# Substitutions in a minibinder against the acetyltransferase YdaF

The target is the ribosomal N-acetyltransferase YdaF from Methanococcus maripaludis.

The target sequence used here: MVELKVDSEIVLKEIELSDAEDIFKLIDSDRENLRIWLSFIDSTKEIADTEDFIRSILFLPKDIRDLVTVIIYKGQKIGLIGFKLTDFVNKKTEIGYWISKEFENKGIVTKSVVKMIDYAFNNLELNRIQIKCGIGNEKSLKIPKKLNFKFEGIERSAELLNGKFIDAEVYSILKDEWTFKN

The starting design, a minibinder of 91 residues: GFTEDETSKMTYLTLAKVEAVVNATGRTKMTDEEIEKIADELYELGKKDPDVKGIVKKYSKEEVLAAFTELTKNVLLYFENRYNFAKRQQQ

The predicted pose of the binder on its target:
Amino acid sequence: MVELKVDSEIVLKEIELSDAEDIFKLIDSDRENLRIWLSFIDSTKEIADTEDFIRSILFLPKDIRDLVTVIIYKGQKIGLIGFKLTDFVNKKTEIGYWISKEFENKGIVTKSVVKMIDYAFNNLELNRIQIKCGIGNEKSLKIPKKLNFKFEGIERSAELLNGKFIDAEVYSILKDEWTFKN
Amino acid sequence: GFTEDETSKMTYLTLAKVEAVVNATGRTKMTDEEIEKIADELYELGKKDPDVKGIVKKYSKEEVLAAFTELTKNVLLYFENRYNFAKRQQQ
């Protein structure tokens, strides 16, 4: 089981089925905030839906499984950060994340993303990482910009969100770019 | 029950079969009857598969079918999330 220490206050712990109730409660208590940019919030109606999500990750063999972690801040579960659609053949993945509104603007997501990038490049030997953010998601867009990701363009009608198709900005970073930047 | 290695081998076979079904039909939502049919087909494929045939011989037909049924459900949910990744956001 993967556990990544980000700093003295932040740990990323590989998600377990036993986390389902706590993660559901985070979603349920913060729905109006989370649903603005996360289309799965409205369909997460009970603990069993969160259990199903966790099972859809964990049933896969480890060598093709996306790493999804619970963000633990000062011992409290506050959100998720993980890889999406990891392609071990072409050595690429995407990072997705969310945290409870209470913990926004503390640098927690940025630090967690840095740790996940290090893990992807060094431990999983991937080559390419992307972050996609819906146009207008200013908080989420700050992260790839801070980390000097390369803007690749607009993915038109990338996502159906709250009944409307939205465009997404695509940012990426390559392993050689990350190592050079330190 | 099945070991982690045995489950992994059955999962790879299930992934390949279910992907083919999803590509052919364009859908990931299946009835219980459709899932049972997929599990039956996986059993027959497993009898011939170099990685799975030993597992099929080692366990009862009922145990193997139950495992393929549960794996099929999980793989369908996995592909549903993949095809509807607008619902599978920044996690």
């Amino acid at each position: 089981m993967v556990e990544l220490k980000v700093d003295s206050e932040i740990v990323l712990k590989e998600i377990e089925l036993s986390d389902a109730e706590d993660i559901f409660k985070l979603i349920d208590s913060d729905r109006e905030n989370l649903r603005i940019w996360l289309s799965f919030i409205d369909s997460t109606k009970e603990i069993a839906d969160t259990e199903d999500f966790i099972r859809s990750i964990l049933f896969l063999p480890k060598d093709i499984r996306d790493l999804v972690t619970v963000i633990i801040y000062k011992g409290q579960k506050i959100g998720l950060i993980g890889f999406k659609l990891t392609d071990f053949v072409n050595k690429k993945t995407e990072i997705g994340y969310w945290i409870s509104k209470e913990f926004e603007n503390k640098g927690i997501v940025t630090k967690s993303v840095v740790k996940m990038i290090d893990y992807a490049f060094n431990n999983l030997e991937l080559n390419r990482i992307q972050i996609k953010c819906g146009i207008g998601n200013e908080k989420s867009l700050k992260i790839p910009k801070k980390l000097n990701f390369k803007f690749e363009g607009i993915e038109r009608s990338a996502e159906l969100l709250n009944g409307k198709f939205i465009d997404a900005e695509v940012y990426s970073i390559l392993k050689d770019e990350w190592t050079f930047k330190n | 029950g099945f070991t982690e290695d045995e489950t992994s081998k059955m999962t790879y076979l299930t992934l390949a079969k279910v992907e083919a079904v999803v590509n052919a039909t364009g859908r990931t939502k299946m009835t219980d009857e459709e899932i049972e049919k997929i599990a039956d087909e996986l059993y027959e494929l497993g009898k011939k598969d170099p990685d799975v045939k030993g597992i099929v011989k080692k366990y009862s037909k009922e145990e193997v079918l139950a495992a393929f049924t549960e794996l099929t459900k999980n793989v369908l949910l996995y592909f549903e999330n993949r095809y509807n990744f607008a619902k599978r956001q920044q996690q």

The site on the target spans helices, loops and strands. A helix carrying D52, F53, S56 and F59 runs into a loop from L60 to I64. The strands contribute V68, the stretch from L80 to K84 and the stretch from G96 to W98, while another loop supplies L38, S39 and F40. Every structure and binding outcome below is computed, and none is measured.

Each trial makes one or more substitutions in the working design, meaning the best design so far, and is compared with it.

1. How would you describe the impact of Q90L on binding? Negligible, the prediction says. Position 90 lies in the binder's C-terminal tail, where the new leucine rests against the target's L80, G82, K84 and G96. A nonpolar side chain is a reasonable match for that surface, since glycines leave room for it. The starting design cannot be placed reliably on the target, however, so there are no earlier contacts to compare, and the new ones do not explain the tie. The starting design remains the working design.

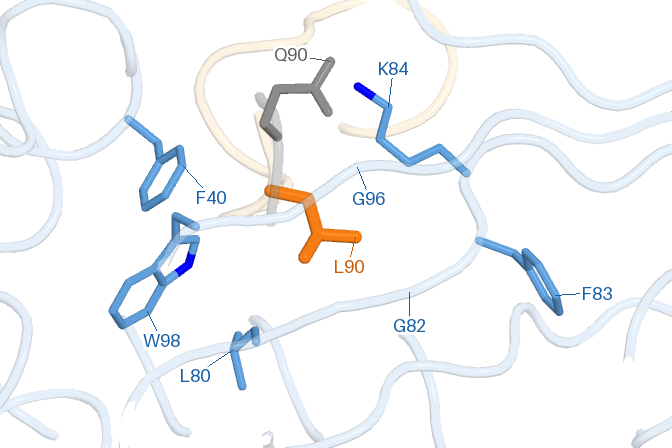
Q90L, with the old side chain in gray, the new one in orange and target residues, including L80, G82, K84 and G96, in blue. Only one of the repeated predictions is pictured each time, with dashes for its possible hydrogen bonds; a bond that most other predictions lack is treated as absent in the text.

2. Imagine a binder that differs from the working design only by S8D. How would its affinity compare? Its predicted affinity is higher. The aspartate, in the binder's first helix, lies against the target's P61. Proline offers a carboxylate no charged partner, and the old serine has no dependable placement for comparison, so the reason for the gain is unclear. S8D is carried forward.

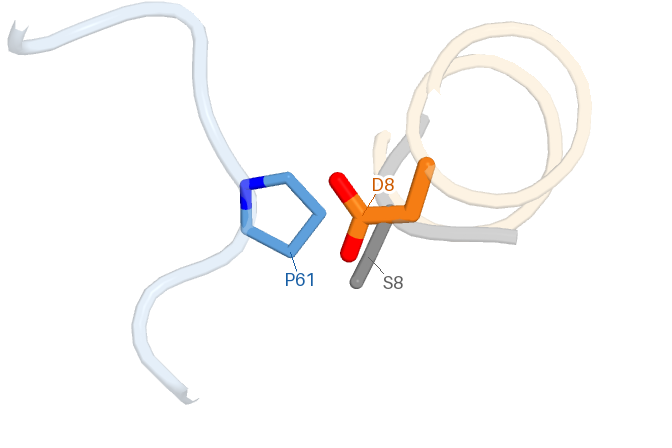
S8D beside the target's P61.

3. Does binding survive N81Q and Q90L intact? Yes, and it is predicted to improve. In the binder's fourth helix, Q81 keeps the hydrogen bond that asparagine makes to the target's S56 and also reaches F53. In the tail, Q90 only grazes the target's K84 and K132, whereas L90 settles onto V68, L80, I81, G82, K84 and G96. The whole binder shifts as well: its A86 backbone gains a hydrogen bond to the target's S43, its Q89 gains hydrogen bonds to T44 and T50, and its F85 leaves K84. Burying the leucine may help anchor the tail, but neither substitution can take the credit alone, since trial 1 tests Q90L in a different background. Both are kept.

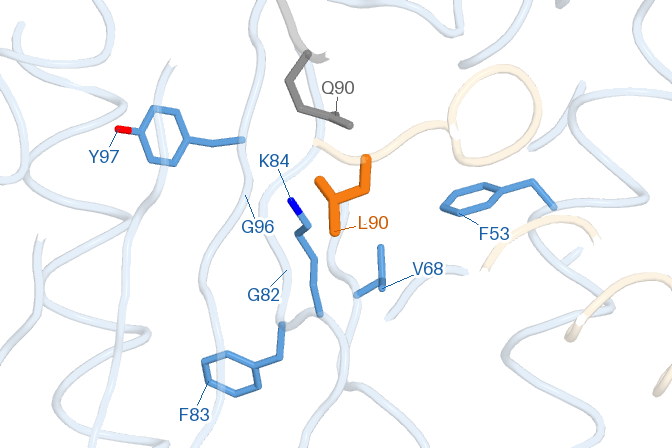
Q90L among the target's V68, G82, K84 and G96, with the old binder laid onto the new pose.

4. Assuming the R82Q variant were built, would it beat the working design at binding the target? Probably not; they are expected to be even. R82, in the binder's fourth helix, leans on the target's L85, which the shorter glutamine hardly reaches. This suggests that neither the contact nor the positive charge contributes much. The working design retains R82.

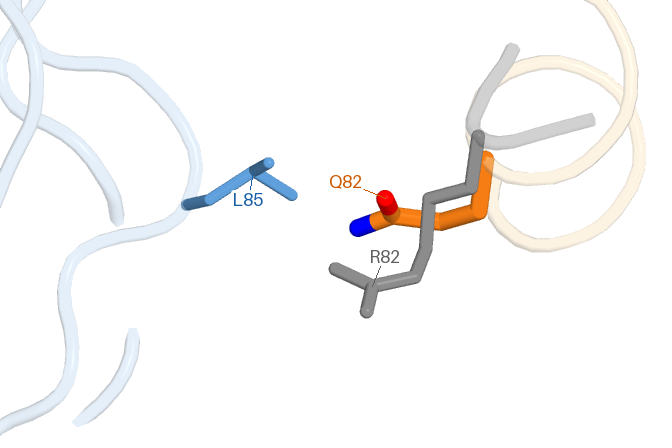
R82Q next to the target's L85.

5. What impact would you expect F85P to have on binding? A positive one, according to the prediction. F85, in the binder's tail, only brushes the target's S39, F40, A158 and E159, and proline keeps just the light contact with S39 and F40. Nearby, the binder's R88 comes to rest on the target's F53. The large aromatic ring seems to do little here, and proline, which restricts the backbone, may hold the tail in a useful shape. F85P joins the working design.

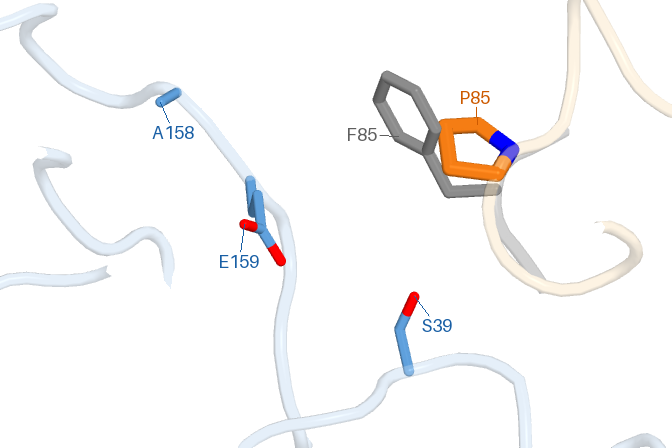
F85P with the target's S39, A158 and E159.

6. Suppose the only change is A86T. How would affinity compare? It is computed to be roughly unchanged. This tail residue hydrogen-bonds to the target's S43 through its backbone, so the bond persists with either side chain. Threonine adds contact with the target's S39, to no evident benefit, and the substitution is set aside.

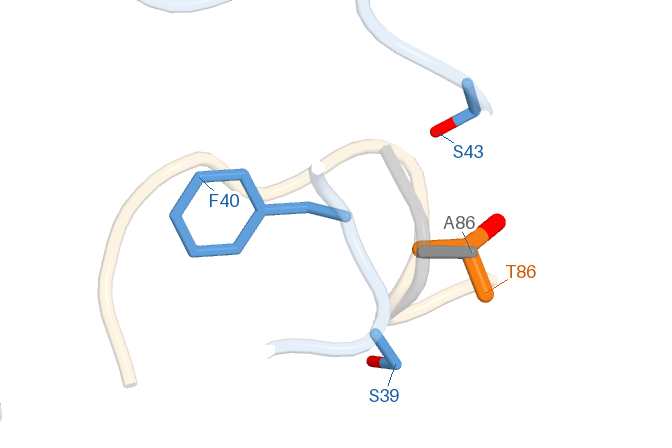
A86T near the target's S39, F40 and S43.

7. Does binding come through D8M and R88L intact? No, it is predicted to weaken sharply. In the first helix, methionine touches the target's P61 as aspartate does. In the tail, R88 lies against the target's F53, while leucine only skims F40, F53 and K84. The binder's Q91 also picks up contact with the target's L38. Looser packing at position 88 could matter, as could giving up the aspartate favored in trial 2, but this trial cannot separate them. Neither substitution is kept.

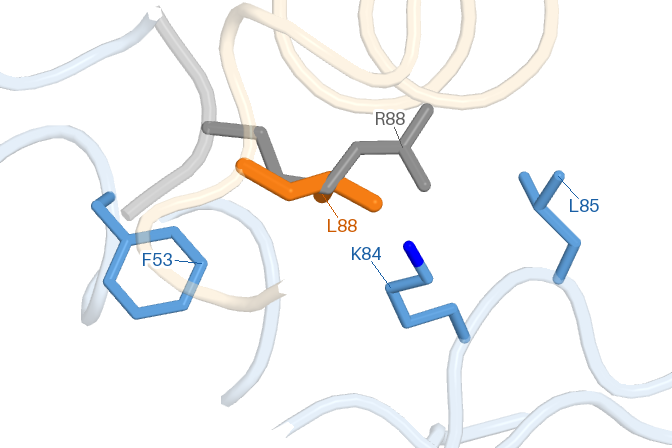
R88L with the target's F53, K84 and L85.

8. If the Y78L variant were built, would it outdo the working design? Probably not; their modelled binding is about equal. Tyrosine and leucine at this position in the fourth helix both sit against the target's F59 and L60. Nonpolar contact appears to be enough, with no particular need for the ring or its hydroxyl. Y78 stays.

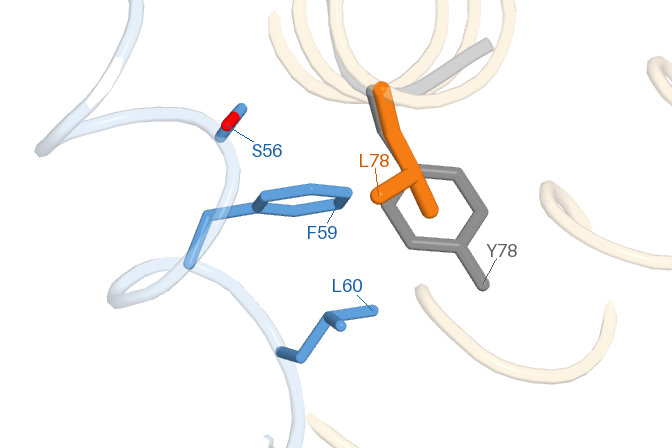
Y78L beside the target's S56, F59 and L60.

9. How would you describe the effect of Y12K on binding? Negative, by the prediction. Y12, in the binder's first helix, covers the target's P61 and I64 and hydrogen-bonds to D63. Lysine keeps the P61 contact and forms a salt bridge with D63, but loses I64. In the tail, the binder's Q91 gives up a hydrogen bond to the target's S39 and contact with F40 while gaining L38. The charge pair apparently cannot make up for the broad nonpolar face of the ring. The working design keeps its tyrosine.

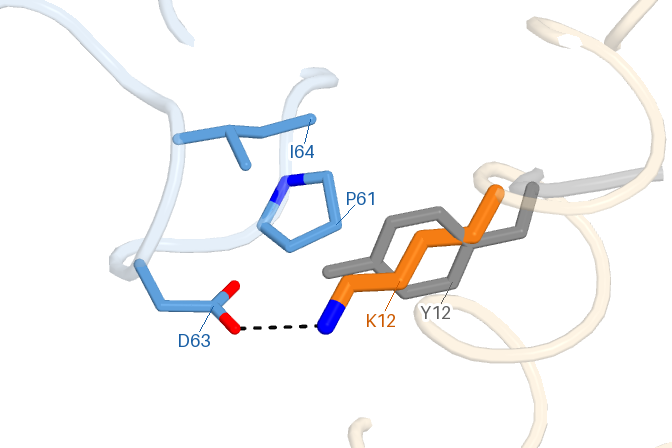
Y12K with the target's P61, D63 and I64.

10. Picture the working design with only Y12D changed. Where would its affinity stand? It is predicted to be far lower. Aspartate makes only glancing contact with the target's P61, and both the packing against I64 and the hydrogen bond to D63 disappear. It is probably too short to cover this loop, and its negative charge may be unwelcome near D63, which would explain why it fares worse than lysine. Y12D is dropped.

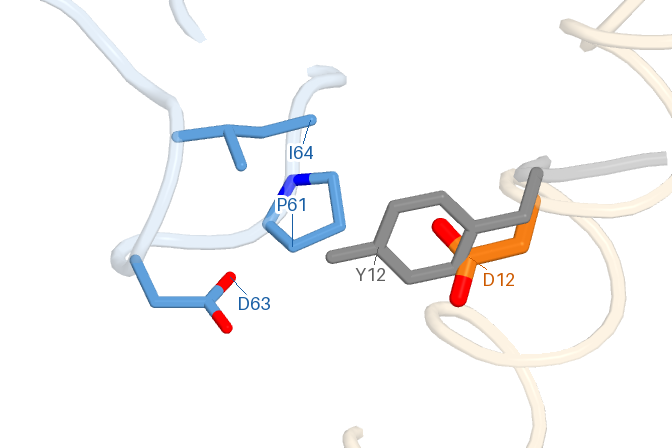
Y12D with the target's P61, D63 and I64.

11. Does binding survive L90F intact? No, the modelled binding weakens. Like leucine, phenylalanine contacts the target's V68, L80, G82, K84 and G96, and it exchanges I81 for F53 and F83. Its neighbors in the tail lose ground, however: R88 leaves the target's F53, and Q89 and Q91 lose their hydrogen bonds to the target's backbone at D49 and S39, respectively. A plausible reading is that the larger ring fits only by disturbing the rest of the tail. L90 remains.

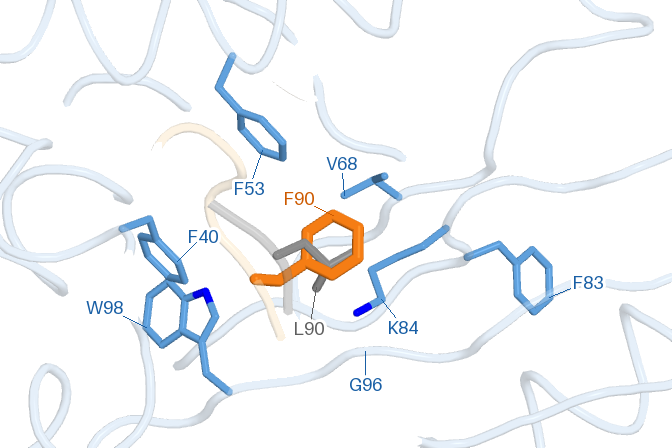
L90F among the target's F53, V68, F83, K84 and G96.

12. Assuming the A86S variant were made, would it bind better than the working design? Probably not; the prediction puts them level. Like threonine, serine preserves the backbone hydrogen bond to the target's S43 and adds contact with S39. The binder's Q91 gains contact with the target's L38, while its Q89 loses the hydrogen bond to the backbone of D49. These small side chains seem interchangeable at position 86, and the working design is unchanged.

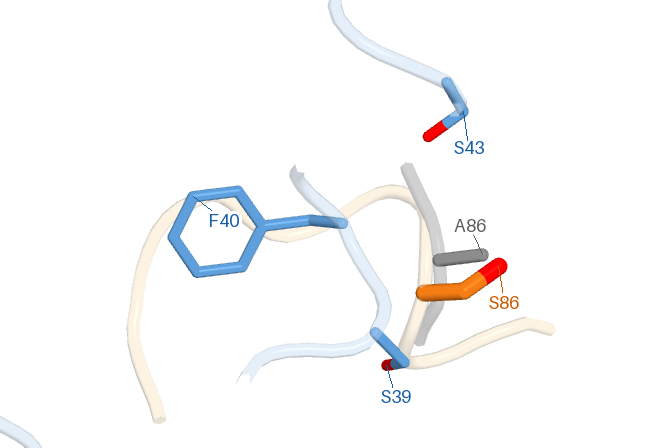
A86S near the target's S39, F40 and S43.

13. What is the impact on binding of V75S and A86S together? Positive, as computed. S86 again touches the target's S39 and keeps the backbone bond to S43. In the fourth helix, position 75 contacts the target's F59 whether it is valine or serine, and the binder's L15 now reaches F59 too. Since A86S alone makes no clear difference in trial 12, the gain points to V75S, at least in the presence of S86. The smaller side chain may let F59 nestle closer to the binder's first helix. Both substitutions are carried forward.

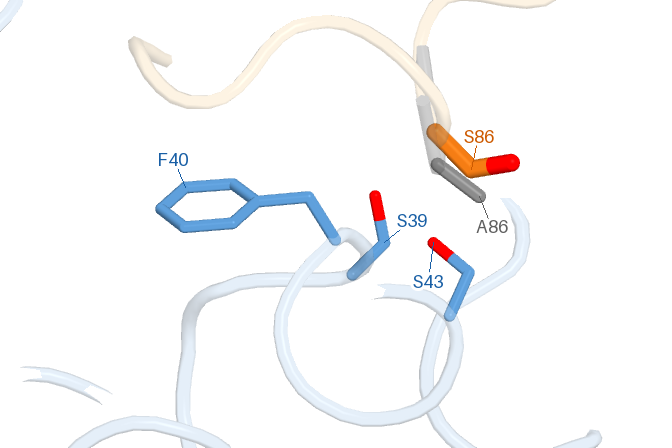
A86S, here paired with V75S, near the target's S39, F40 and S43.

14. Imagine a version that differs only by L15F. How would its affinity compare? It is expected to be lower than the working design's. Both side chains at this position in the first helix contact the target's F59 and L60, and the binder's T11 even gains contact with L60. The contacts alone do not explain the loss, though a rigid, bulkier ring may fit the space less well than leucine. L15 is retained.

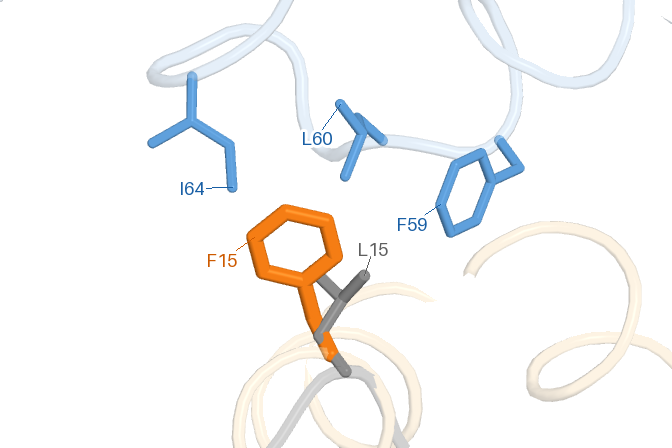
L15F beside the target's F59, L60 and I64.

15. Does binding withstand Y12F and R88G? Yes, it is predicted to stay about the same. F12 still covers the target's P61 and I64, although it cannot hydrogen-bond to D63. In the current working design, R88 sits near the target's K84, another positive charge; glycine removes that pairing and only grazes F40 and F53. The binder's Q91 gains contact with the target's L38 and a hydrogen bond to E159, while its Q89 loses the bond to the backbone of D49. The ring may matter more than the hydroxyl at position 12, but a loss from one substitution could also be offset by the other. Neither is adopted.

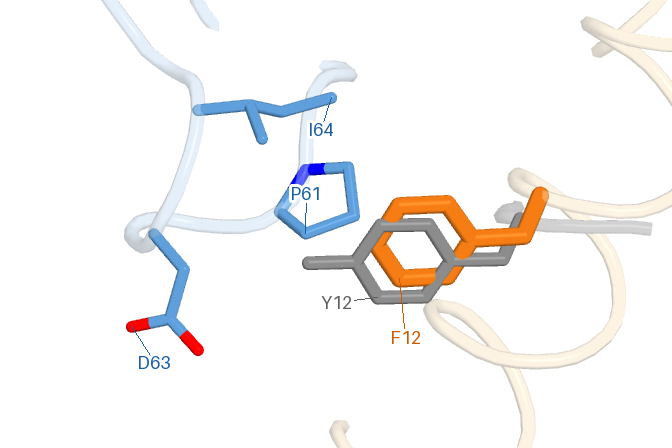
Y12F with the target's P61, D63 and I64.

16. Were the L15Y variant built, would it beat the working design? Probably not; its predicted binding falls far short. Leucine contacts both F59 and L60 of the target, whereas tyrosine keeps only L60. Taken with L15F, this suggests that an aromatic ring fits poorly here, and that adding a polar hydroxyl beside a nonpolar patch makes matters worse. L15 stays in place.

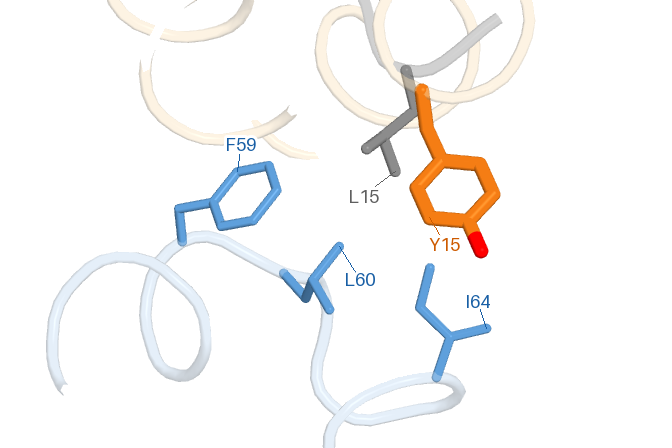
L15Y beside the target's F59, L60 and I64.

The best design overall is the one from trial 13, carrying S8D, V75S, N81Q, F85P, A86S and Q90L. It ranks far above the starting design in predicted binding, and its interface is modelled with confidence.

Its sequence: GFTEDETDKMTYLTLAKVEAVVNATGRTKMTDEEIEKIADELYELGKKDPDVKGIVKKYSKEEVLAAFTELTKNSLLYFEQRYNPSKRQLQ

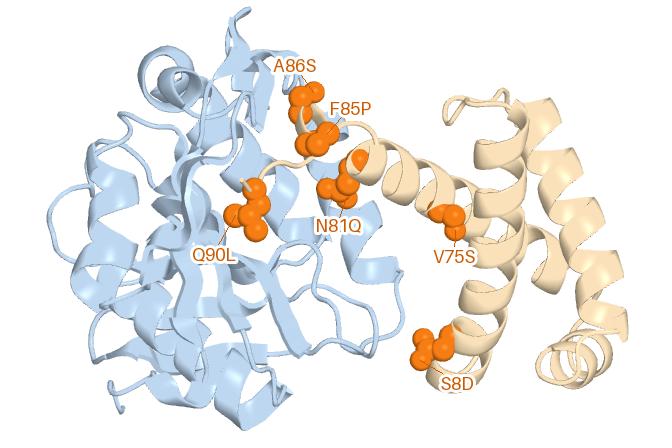
The final complex, with the target in pale blue, the binder in pale orange and the side chains that differ from the start as orange spheres.

So what does this target want from a binder? Around the target's F59 to I64, the predictions favor closely fitted, mostly nonpolar packing from the binder's first and fourth helices. They favor an aromatic ring at binder position 12, over the target's P61 and I64, and leucine at position 15, against F59 and L60. Binder position 78 accepts tyrosine or leucine, position 75 does better with serine than valine, and position 8 does better with aspartate than serine. The binder's Q81 supplies a hydrogen bond to the target's S56.

At the target's strands, the predictions favor a tail with leucine at position 90, lying over the target's V68, L80, G82 and G96. The flanking Q89 and Q91, never varied here, make modelled hydrogen bonds to target residues including S39, T44, T50, Y97 and W98. Proline is favored over phenylalanine at binder position 85, while position 86 bonds through its backbone and accepts alanine, serine or threonine. The changes the predictions warn against are lysine and especially aspartate at binder position 12, aromatic rings at 15, phenylalanine at 90, and the combination of D8M with R88L.